# Reading a Binder Interface Through Its Mutations

The target is a methylated-DNA--protein-cysteine methyltransferase from the Bacteroidota/Chlorobiota group, a repair enzyme that removes alkyl groups from DNA onto one of its own cysteines. The binder is an 81-residue minibinder.

Target sequence: MRFDSENQELISIHFVDHEHNTEGFSLELKENIVRQLDDYFAGRLHHFNLPLKPHGTDFQMRVWKQLEAIEYGKLISYQELALQLSDKNLVRAVGGANSKNPLAIVVPCHRVIGANKKLVGYAGGLWRKKWLLRHEQEFREKRGELF

Starting binder sequence: QSFYPYSPAAIEAKRRDKNGKEVSFYYHPNVDKGFEKALKIIDEDLKEVEDEEERKELEEMKKEVEEHWKNYLEYVAKLNQ

Predicted complex (target, then binder):
């Protein structure tokens, strides 16, 4: 038994095929998440500002923190991510940590691809990874335009 | 430039309450349009793919999207009964 924060922090964001009954989600947090997801999927939001508290190993959390630095509409390889963590021999471990990201979309694990620009893995399925990348590509070019 | 948002599936966001219980919120804007876009993206790639192994991967991906969409529609239909 333990208490996580009552500070309205998100511990996971996942794609699901169906919903379950829920109660007790914070109204203020819900409104914040909905607003930002609406703006993201409309192409208006390029950086999330949400209270996050993911749990994992120290290595996993280092990887997930590094993912947050990948700009909207940009891609890096697993090899580049391993080098950013100062060890090119970590490519496999980095891929594993990337696939275990508990905060889909907001922690942008979908922006990491294979060395030849191949989509290699994604917890939500490769079709959702492809979807998110095309979405961000489409709206990245419109960032330079006034609304 | 206001667009109605749509996503490629329902999205579950979780937090943990003071007793350690996980509580969830579900976000599902225009999910049908999200699935439609997924199929459009795959079909566009299928038109340009030259490698047979990549073609097979895209065809399987298309089947995955269709199965997820079918499951979502069945779930929604049960909610409306």
């Amino acid at each position: 038994m333990r208490f996580d924060s009552e500070n309205q922090e998100l511990i996971s964001i996942h794609f699901v095929d169906h919903e379950h009954n829920t109660e007790g989600f914070s109204l203020e947090l819900k409104e914040n998440i909905v607003r930002q997801l609406d703006d993201y999927f409309a192409g208006r939001l390029h950086h999330f500002n949400l209270p996050l508290k993911p749990h994992g190993t120290d290595f996993q959390m280092r990887v997930w923190k590094q993912l947050e630095a990948i700009e909207y509409g940009k891609l890096i390889s697993y090899q580049e991510l391993a080098l950013q963590l100062s060890d090119k021999n970590l490519v496999r471990a980095v891929g594993g940590a990337n696939s275990k990201n508990p905060l889909a979309i907001v922690v942008p694990c979908h922006r990491v691809i294979g060395a030849n620009k191949k989509l290699v893995g994604y917890a939500g399925g490769l079709w959702r990874k492809k979807w998110l990348l095309r979405h961000e590509q489409e709206f990245r070019e419109k960032r330079g335009e006034l609304f | 430039q206001s667009f109605y948002p749509y996503s490629p599936a329902a999205i579950e966001a979780k937090r943990r309450d003071k007793n350690g219980k996980e509580v969830s919120f579900y976000y599902h804007p225009n999910v049908d349009k999200g699935f439609e876009k997924a199929l459009k993206i795959i079909d566009e790639d299928l038109k340009e793919v030259e490698d047979e192994e990549e073609r097979k991967e895209l065809e399987e991906m298309k089947k995955e999207v269709e199965e997820h969409w079918k499951n979502y529609l069945e779930y929604v239909a049960k909610l409306n009964q």

All structures here are computed models, and each change in binding is likewise a prediction, not a laboratory result.

## The site

The binder covers a target strand (Ile11 to Val16), a nearby helix (Leu29 to Ala42) and a second helix further along the chain (Leu126 to Glu138). Its N-terminal loop runs over target Phe41 and Trp131. Its first strand pairs with the target strand, its second reaches target Phe25, Lys30 and Val34, and its two helices lie near target Trp127.

Each variant below is compared with the baseline, the best design so far. Mutations are carried forward only when they replace that baseline. Try to guess each outcome from the chemistry first.

## Helix 1 and the paired strands

The first variant is I42Q, in binder helix 1. With I42Q, the binder is predicted to bind the target much less tightly. Neither Ile42 nor Gln42 holds a steady target contact, so the direct contacts do not explain the drop. Elsewhere, binder Pro5 loses target Asp38 and Phe41, and binder Tyr6 loses target Trp131. The baseline stays.

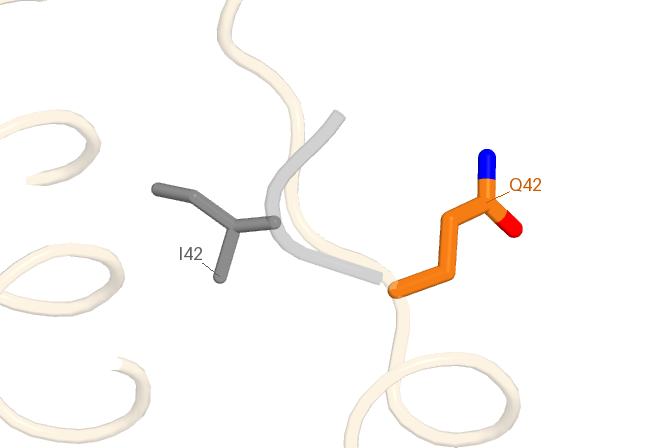
I42Q, old side chain gray and new one orange, with the old binder laid onto the new pose; no target residue (blue) is close enough to be drawn. Dashes in these pictures mark polar contacts in a single prediction; the discussion ignores those that don't recur across predictions.

Next comes Y27I, on binder strand 2. Y27I on the target: probable impairment. Tyr27 nestles against target Val34, Leu37, Asp38 and Phe41, and its side chain hydrogen-bonds to Asp38 and to the backbone of Leu37 and Asp38. Ile27 keeps only greasy contacts, with Ile33, Val34 and Leu37. The likely cost is the hydroxyl group, since isoleucine cannot hydrogen-bond through its side chain. The baseline is unchanged.

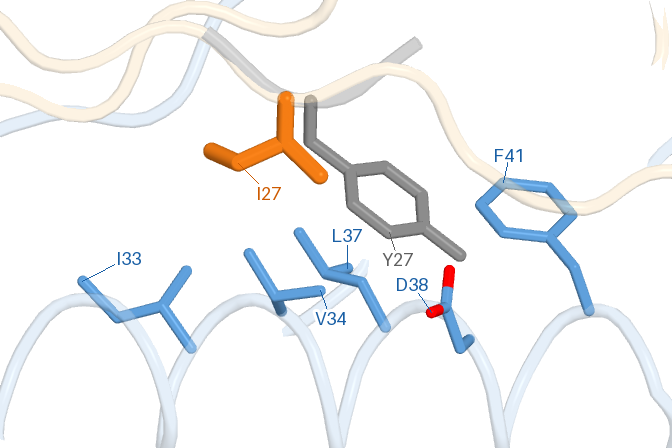
Y27I beside target Ile33, Val34, Leu37, Asp38 and Phe41.

R16K + S24D changes both binder strands. Swapped into the baseline, the pair is predicted to impair binding severely. Lys16 still rests on target Ile11, as Arg16 did. At position 24, the serine's backbone hydrogen bond to target Thr22 disappears, and Asp24 only grazes its surroundings. That makes position 24 the more visible disturbance, but the two mutations are not separated. Neither is kept.

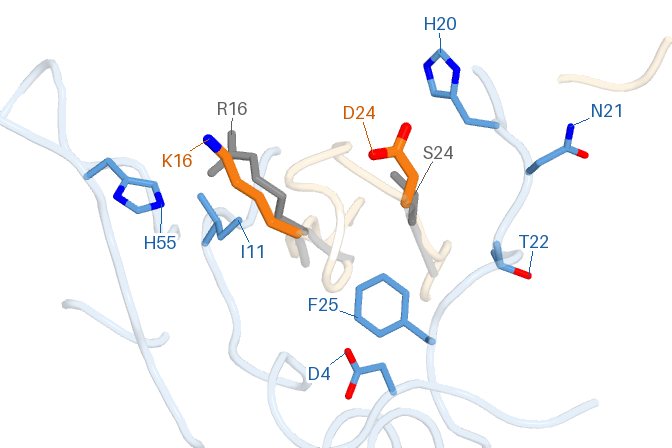
R16K + S24D with target Asp4, Ile11, His20, Asn21, Thr22, Phe25 and His55.

K14L sits on binder strand 1, where the backbone pairs with target Ile11 and Ser12. With K14L, the binder appears, in the model, to bind the target about as tightly. The pairing survives, and Leu14 covers Ile11 as Lys14 did, adding Ser12. The charge at this position probably contributes little. The baseline keeps Lys14.

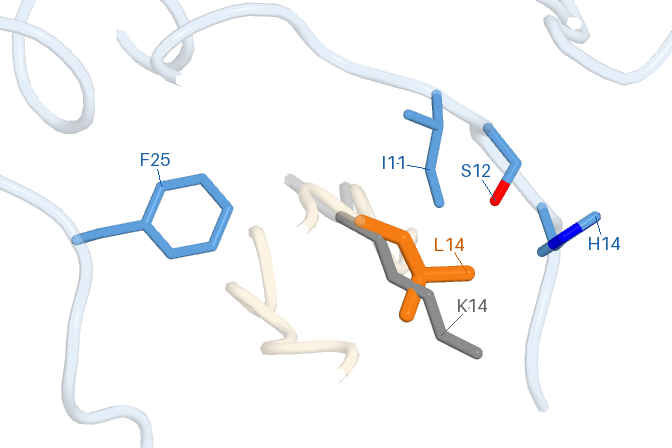
K14L near target Ile11, Ser12, His14 and Phe25.

F25L is on binder strand 2. F25L on the target: probable improvement. Phe25 of the binder lies against target Phe25, Lys30 and Val34; Leu25 touches Thr22, Phe25, Lys30 and Ile33. A smaller aliphatic side chain may suit this largely greasy patch better than an aromatic ring. F25L joins the baseline.

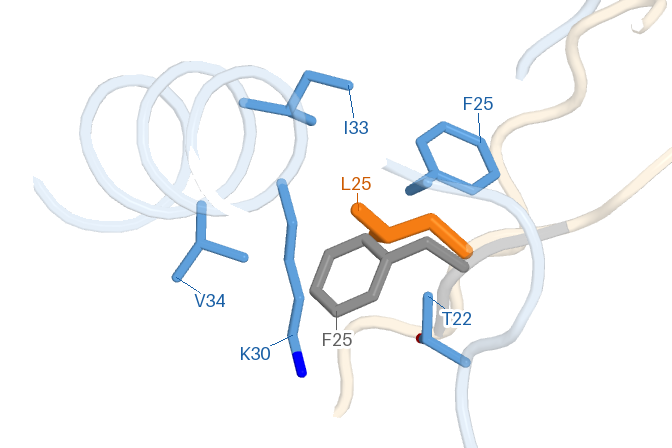
F25L with target Thr22, Phe25, Lys30, Ile33 and Val34.

R15Q + E22P again touches both strands. Introduced into the new baseline, the pair is predicted to impair binding. Gln15 still hydrogen-bonds to target backbone, now at Asn7 and Ser26 rather than Asn7 and Gly24. Pro22 loses the contact Glu22 made with target Ile11. Proline lacks a backbone N–H and often disturbs strands, which may matter here, though the mutations are not tested apart. Both are dropped.

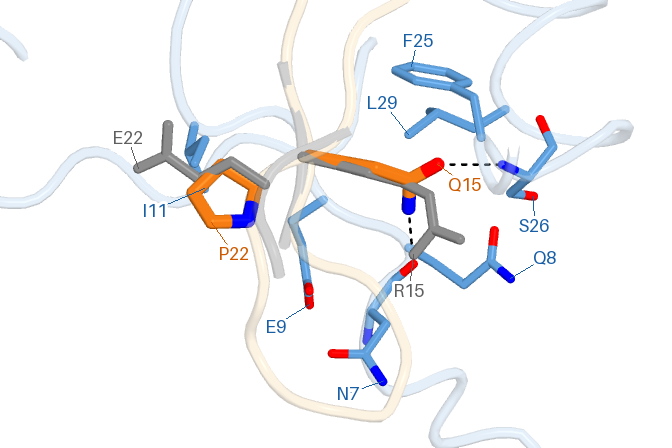
R15Q + E22P with target Asn7, Gln8, Glu9, Ile11, Phe25, Ser26 and Leu29.

## The N-terminal loop and helix 2

S7R lies in the binder's N-terminal loop. With S7R, the binder is expected to bind the target less tightly. Ser7 touches target Phe41; Arg7 finds no steady partner. Neighboring Pro5 also comes away from Asp38 and Phe41, and Tyr6 from Trp131. A long, charged side chain is probably a poor match for this aromatic spot. Ser7 stays.

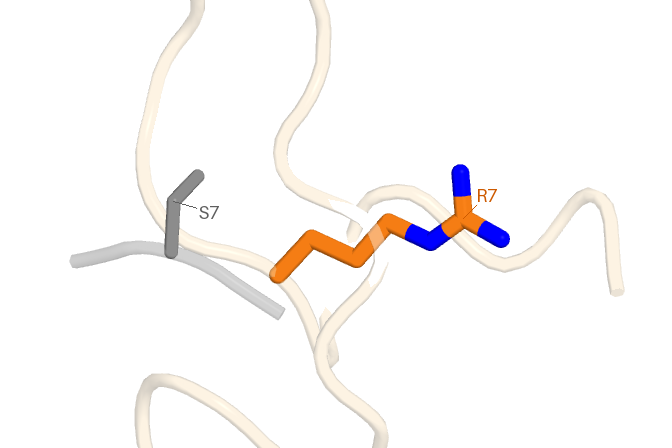
S7R, with the old binder laid onto the new pose; no target residue is close enough to be drawn.

L58Y is on binder helix 2. L58Y on the target: probable impairment. Leu58 merely grazes target Lys130, whereas Tyr58 both packs against it and hydrogen-bonds to it. Yet Pro5 and Tyr6 lose their usual target contacts in the loop. The local gain does not explain the result; the loop losses may. Leu58 stays.

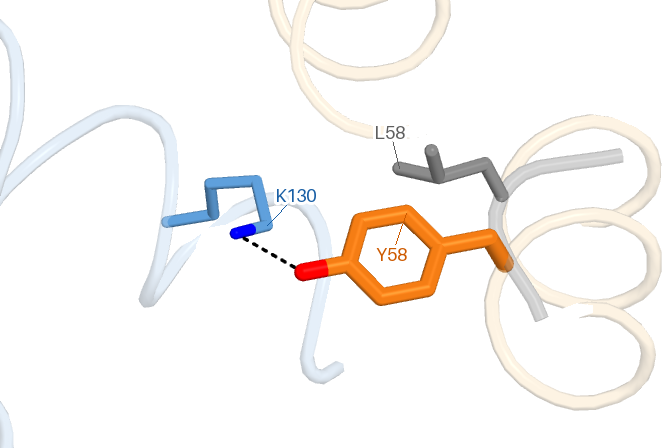
L58Y beside target Lys130.

## Strand 1 and its edges

A10I + N71K pairs a strand 1 mutation with one on helix 2. Swapped into the baseline, the change is predicted to boost binding. Ile10 keeps the backbone pairing with target Val16 and adds side-chain contact with Val16 and His18. Lys71 stays against target Asp17, as Asn71 did, but brings an opposite charge. Either could help; no variant divides the credit. Both join the baseline.

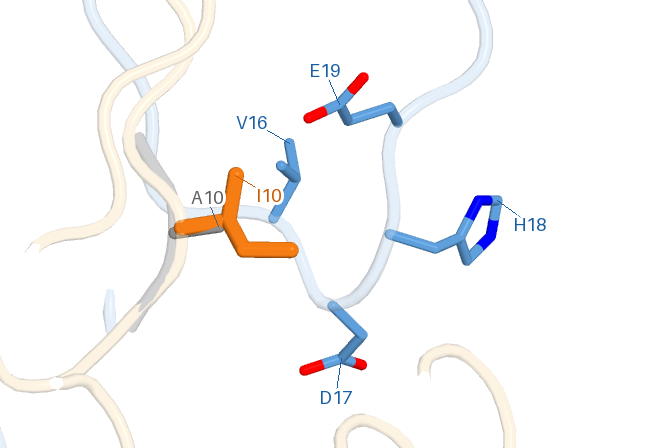
A10I near target Val16, Asp17, His18 and Glu19.

S7R + A13L combines a loop mutation with one on strand 1. With S7R + A13L, the binder is predicted to bind the target much less tightly. Leu13 gains contact with target Leu10, Ile13, Ile33 and Leu37, but Arg7 again lacks a partner, and Pro5 and Tyr6 again lose theirs. Arg7 is the likelier culprit, since it also did poorly alone in the earlier baseline. Neither mutation is kept.

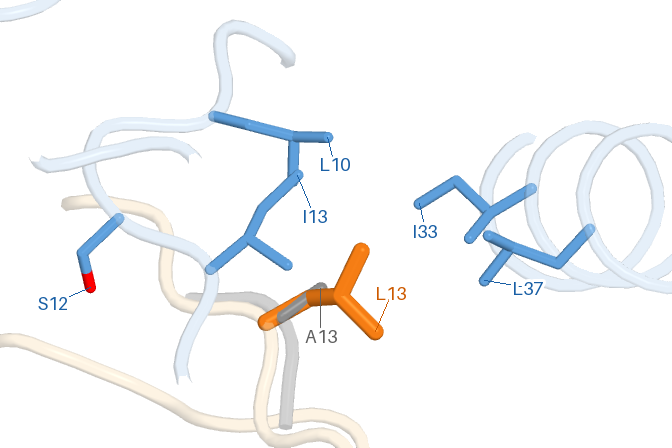
A13L with target Leu10, Ser12, Ile13, Ile33 and Leu37.

## Trp127, Phe41 and the hairpin

F35L is at the start of binder helix 1. F35L on the target: probable wash. Phe35 and Leu35 both lie against target Trp127, so a greasy side chain of either kind may serve. Phe35 remains in the baseline.

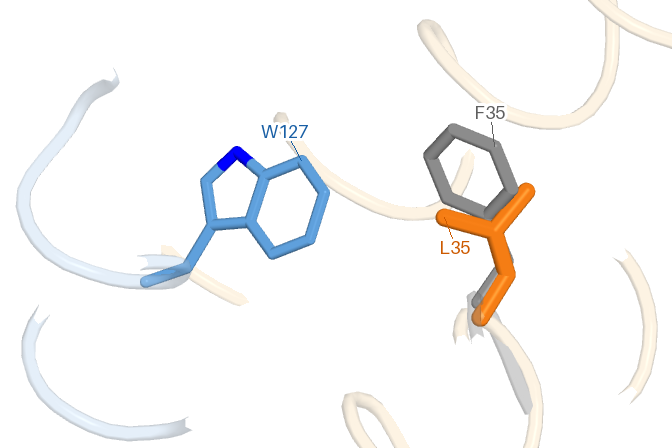
F35L against target Trp127.

P8E + L25Y alters the loop and strand 2. Put into the baseline, the pair is predicted to impair binding severely. Glu8 retains Trp127, Trp131 and the backbone hydrogen bond to Arg128, and gains a hydrogen bond to Trp131, but leaves Phe41. Tyr25 gives up Ile33. Adding polarity in these greasy surroundings may be costly, though the two effects cannot be split. The baseline stands.

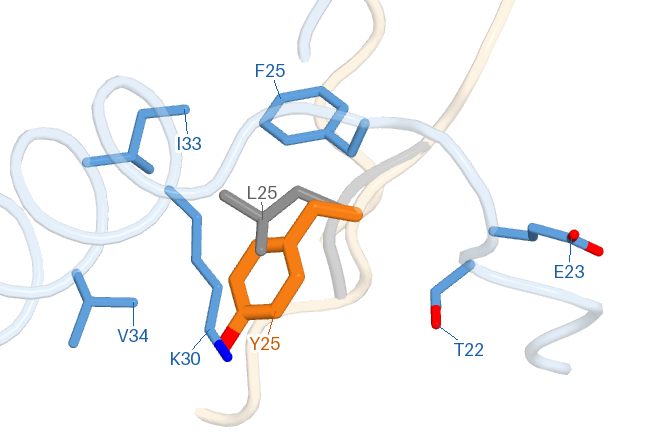
L25Y with target Thr22, Glu23, Phe25, Lys30, Ile33 and Val34.

L25M + Y26M places methionines side by side on strand 2. With both in place, the binder is predicted to bind the target about as tightly. Met25 holds Phe25, Lys30 and Ile33. Met26 loses the tyrosine's hydrogen bonds to the backbone of target His20 and Asn21 but touches Glu19, His20 and Thr22. Greasy contact may partly compensate for the lost polar ones. Neither mutation is adopted.

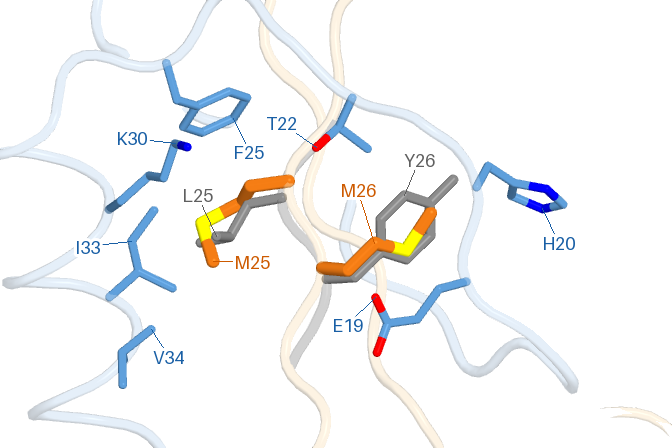
L25M + Y26M with target Glu19, His20, Thr22, Phe25, Lys30, Ile33 and Val34.

## The interface edges

F3S + Y72F changes the N-terminal loop and helix 2. F3S + Y72F on the target: probable wash. Phe3 has no steady target contact, and Ser3 only skims Ala42 and Arg44. Position 72 grazes Asp17 with either residue. Neither side chain seems to carry much of the predicted binding. The baseline is unchanged.

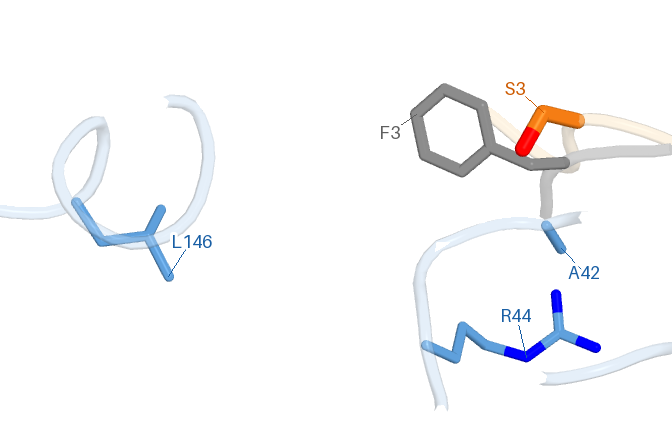
F3S near target Ala42, Arg44 and Leu146.

A13M returns to strand 1. Swapped into the baseline, it is not expected to alter binding noticeably. Ala13 makes only glancing contacts; Met13 settles on target Ile13, Ile33 and Leu37. Meanwhile, binder Ile11 loses Ile105 and Leu25 loses Val34, which may offset the gain. Ala13 stays.

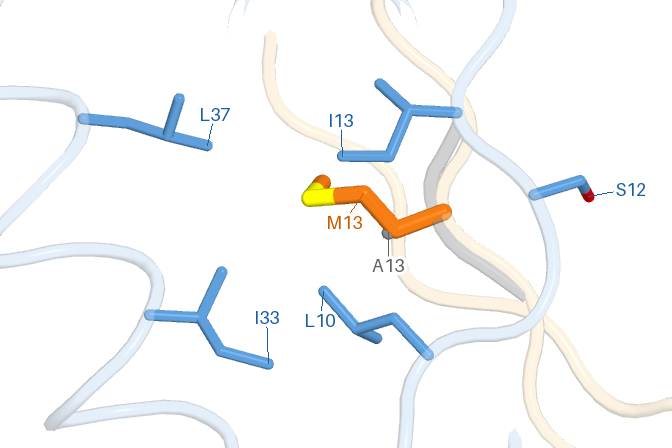
A13M with target Leu10, Ser12, Ile13, Ile33 and Leu37.

I10F + K37I affects strand 1 and helix 1. With these mutations, the binder is predicted to bind the target much less tightly. Phe10 keeps the backbone pairing and spreads over Val16, Asp17, His18 and Glu19. Ile37 still touches Trp131 but cannot form the salt bridge Lys37 makes with target Glu138. That lost charge pairing is a plausible cause, not an isolated one. Both are rejected.

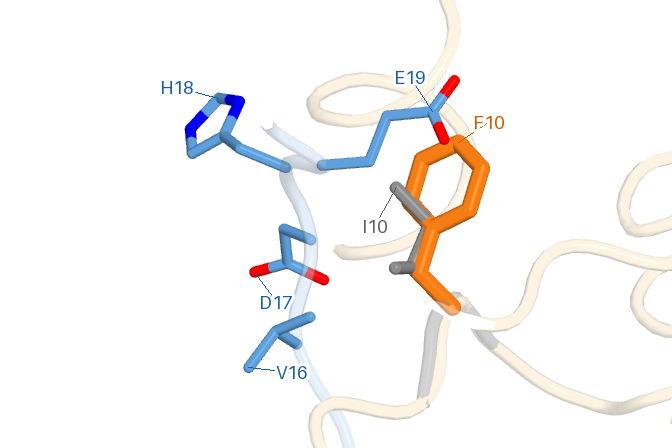
I10F with target Val16, Asp17, His18 and Glu19.

F3Y revisits the N-terminal loop. F3Y on the target: probable wash. Tyr3 gains contact with target Ala42 and Phe139, where Phe3 has nothing steady. The contacts do not show why this adds nothing. Phe3 stays.

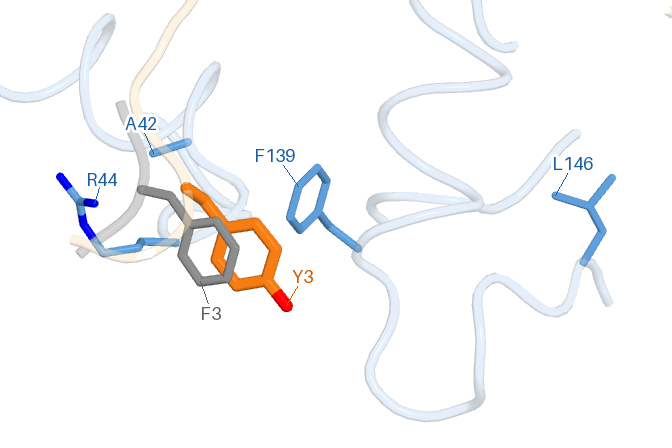
F3Y near target Ala42, Arg44, Phe139 and Leu146.

E57I is on helix 2. Placed in the baseline, it is predicted to leave binding essentially unchanged. Glu57 brushes target Lys118, and Ile57 has no steady contact, so little is lost locally. Glu57 stays.

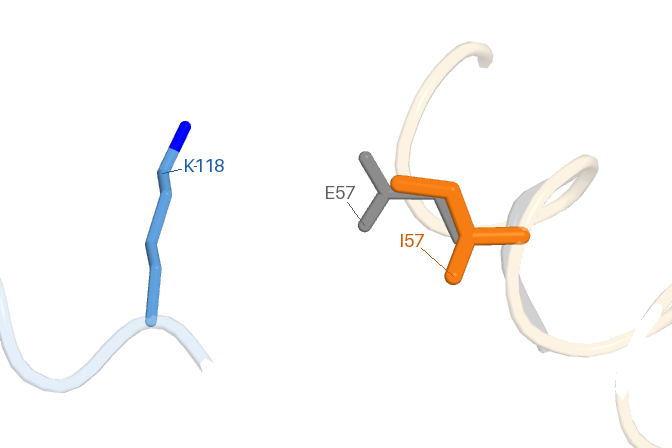
E57I near target Lys118.

Y6F + F35A joins the loop and helix 1. With Y6F + F35A, the binder is predicted to bind the target much less tightly. Phe6 still covers Trp131 and adds Phe41, but Ala35 no longer reaches Trp127. Alanine is probably too small for that job, whereas leucine managed it, though Y6F may also contribute. The baseline holds.

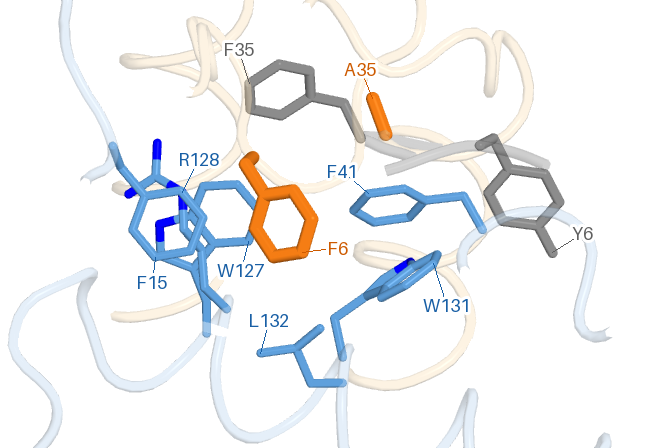
Y6F + F35A with target Phe15, Phe41, Trp127, Arg128, Trp131 and Leu132, and the old binder laid onto the new pose.

## The final design

The overall best carries F25L, A10I and N71K, and is predicted to bind far better than the starting design.

Final binder sequence: QSFYPYSPAIIEAKRRDKNGKEVSLYYHPNVDKGFEKALKIIDEDLKEVEDEEERKELEEMKKEVEEHWKKYLEYVAKLNQ

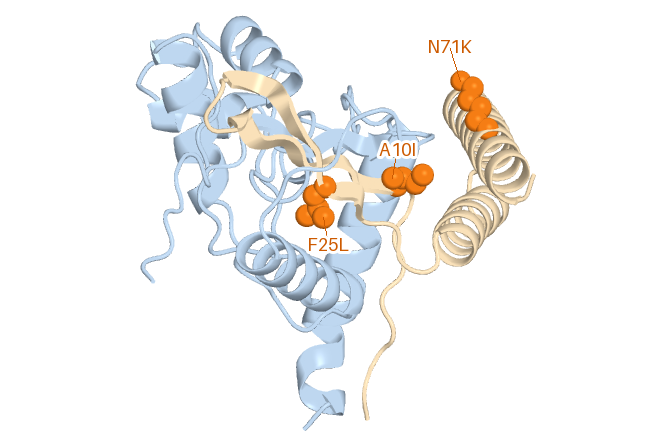
The whole final complex, target pale blue and binder pale orange, with side chains that differ from the start as orange spheres.

## What this target wants from a binder

The predictions favor a snug N-terminal loop: Pro5, Ser7 and Pro8 near target Phe41, and Tyr6 on Trp131. Arginine at position 7 fares poorly both times it appears. Several weaker variants also lose these loop contacts, even when the mutation lies elsewhere.

On the strands, position 25 favors a greasy, non-aromatic side chain: leucine improves on phenylalanine, and methionine is tolerated alongside Y26M. Tyrosine there fails only in company with P8E, so its own cost is uncertain. Position 27 favors tyrosine, which combines greasy contact with hydrogen bonds. Isoleucine at position 10 is promising, but it arrived with N71K.

On the helices, position 35 seems to need a side chain large enough to cover target Trp127, and Lys37 suits the negative charge of Glu138; the evidence against F35A and K37I comes from paired mutations. Ile42 is best left alone, even though it makes no steady target contact.

Positions 3, 14 and 57 look forgiving, and 13 accepts methionine. The broader caution is that added contacts, as in L58Y and F3Y, do not guarantee stronger predicted binding.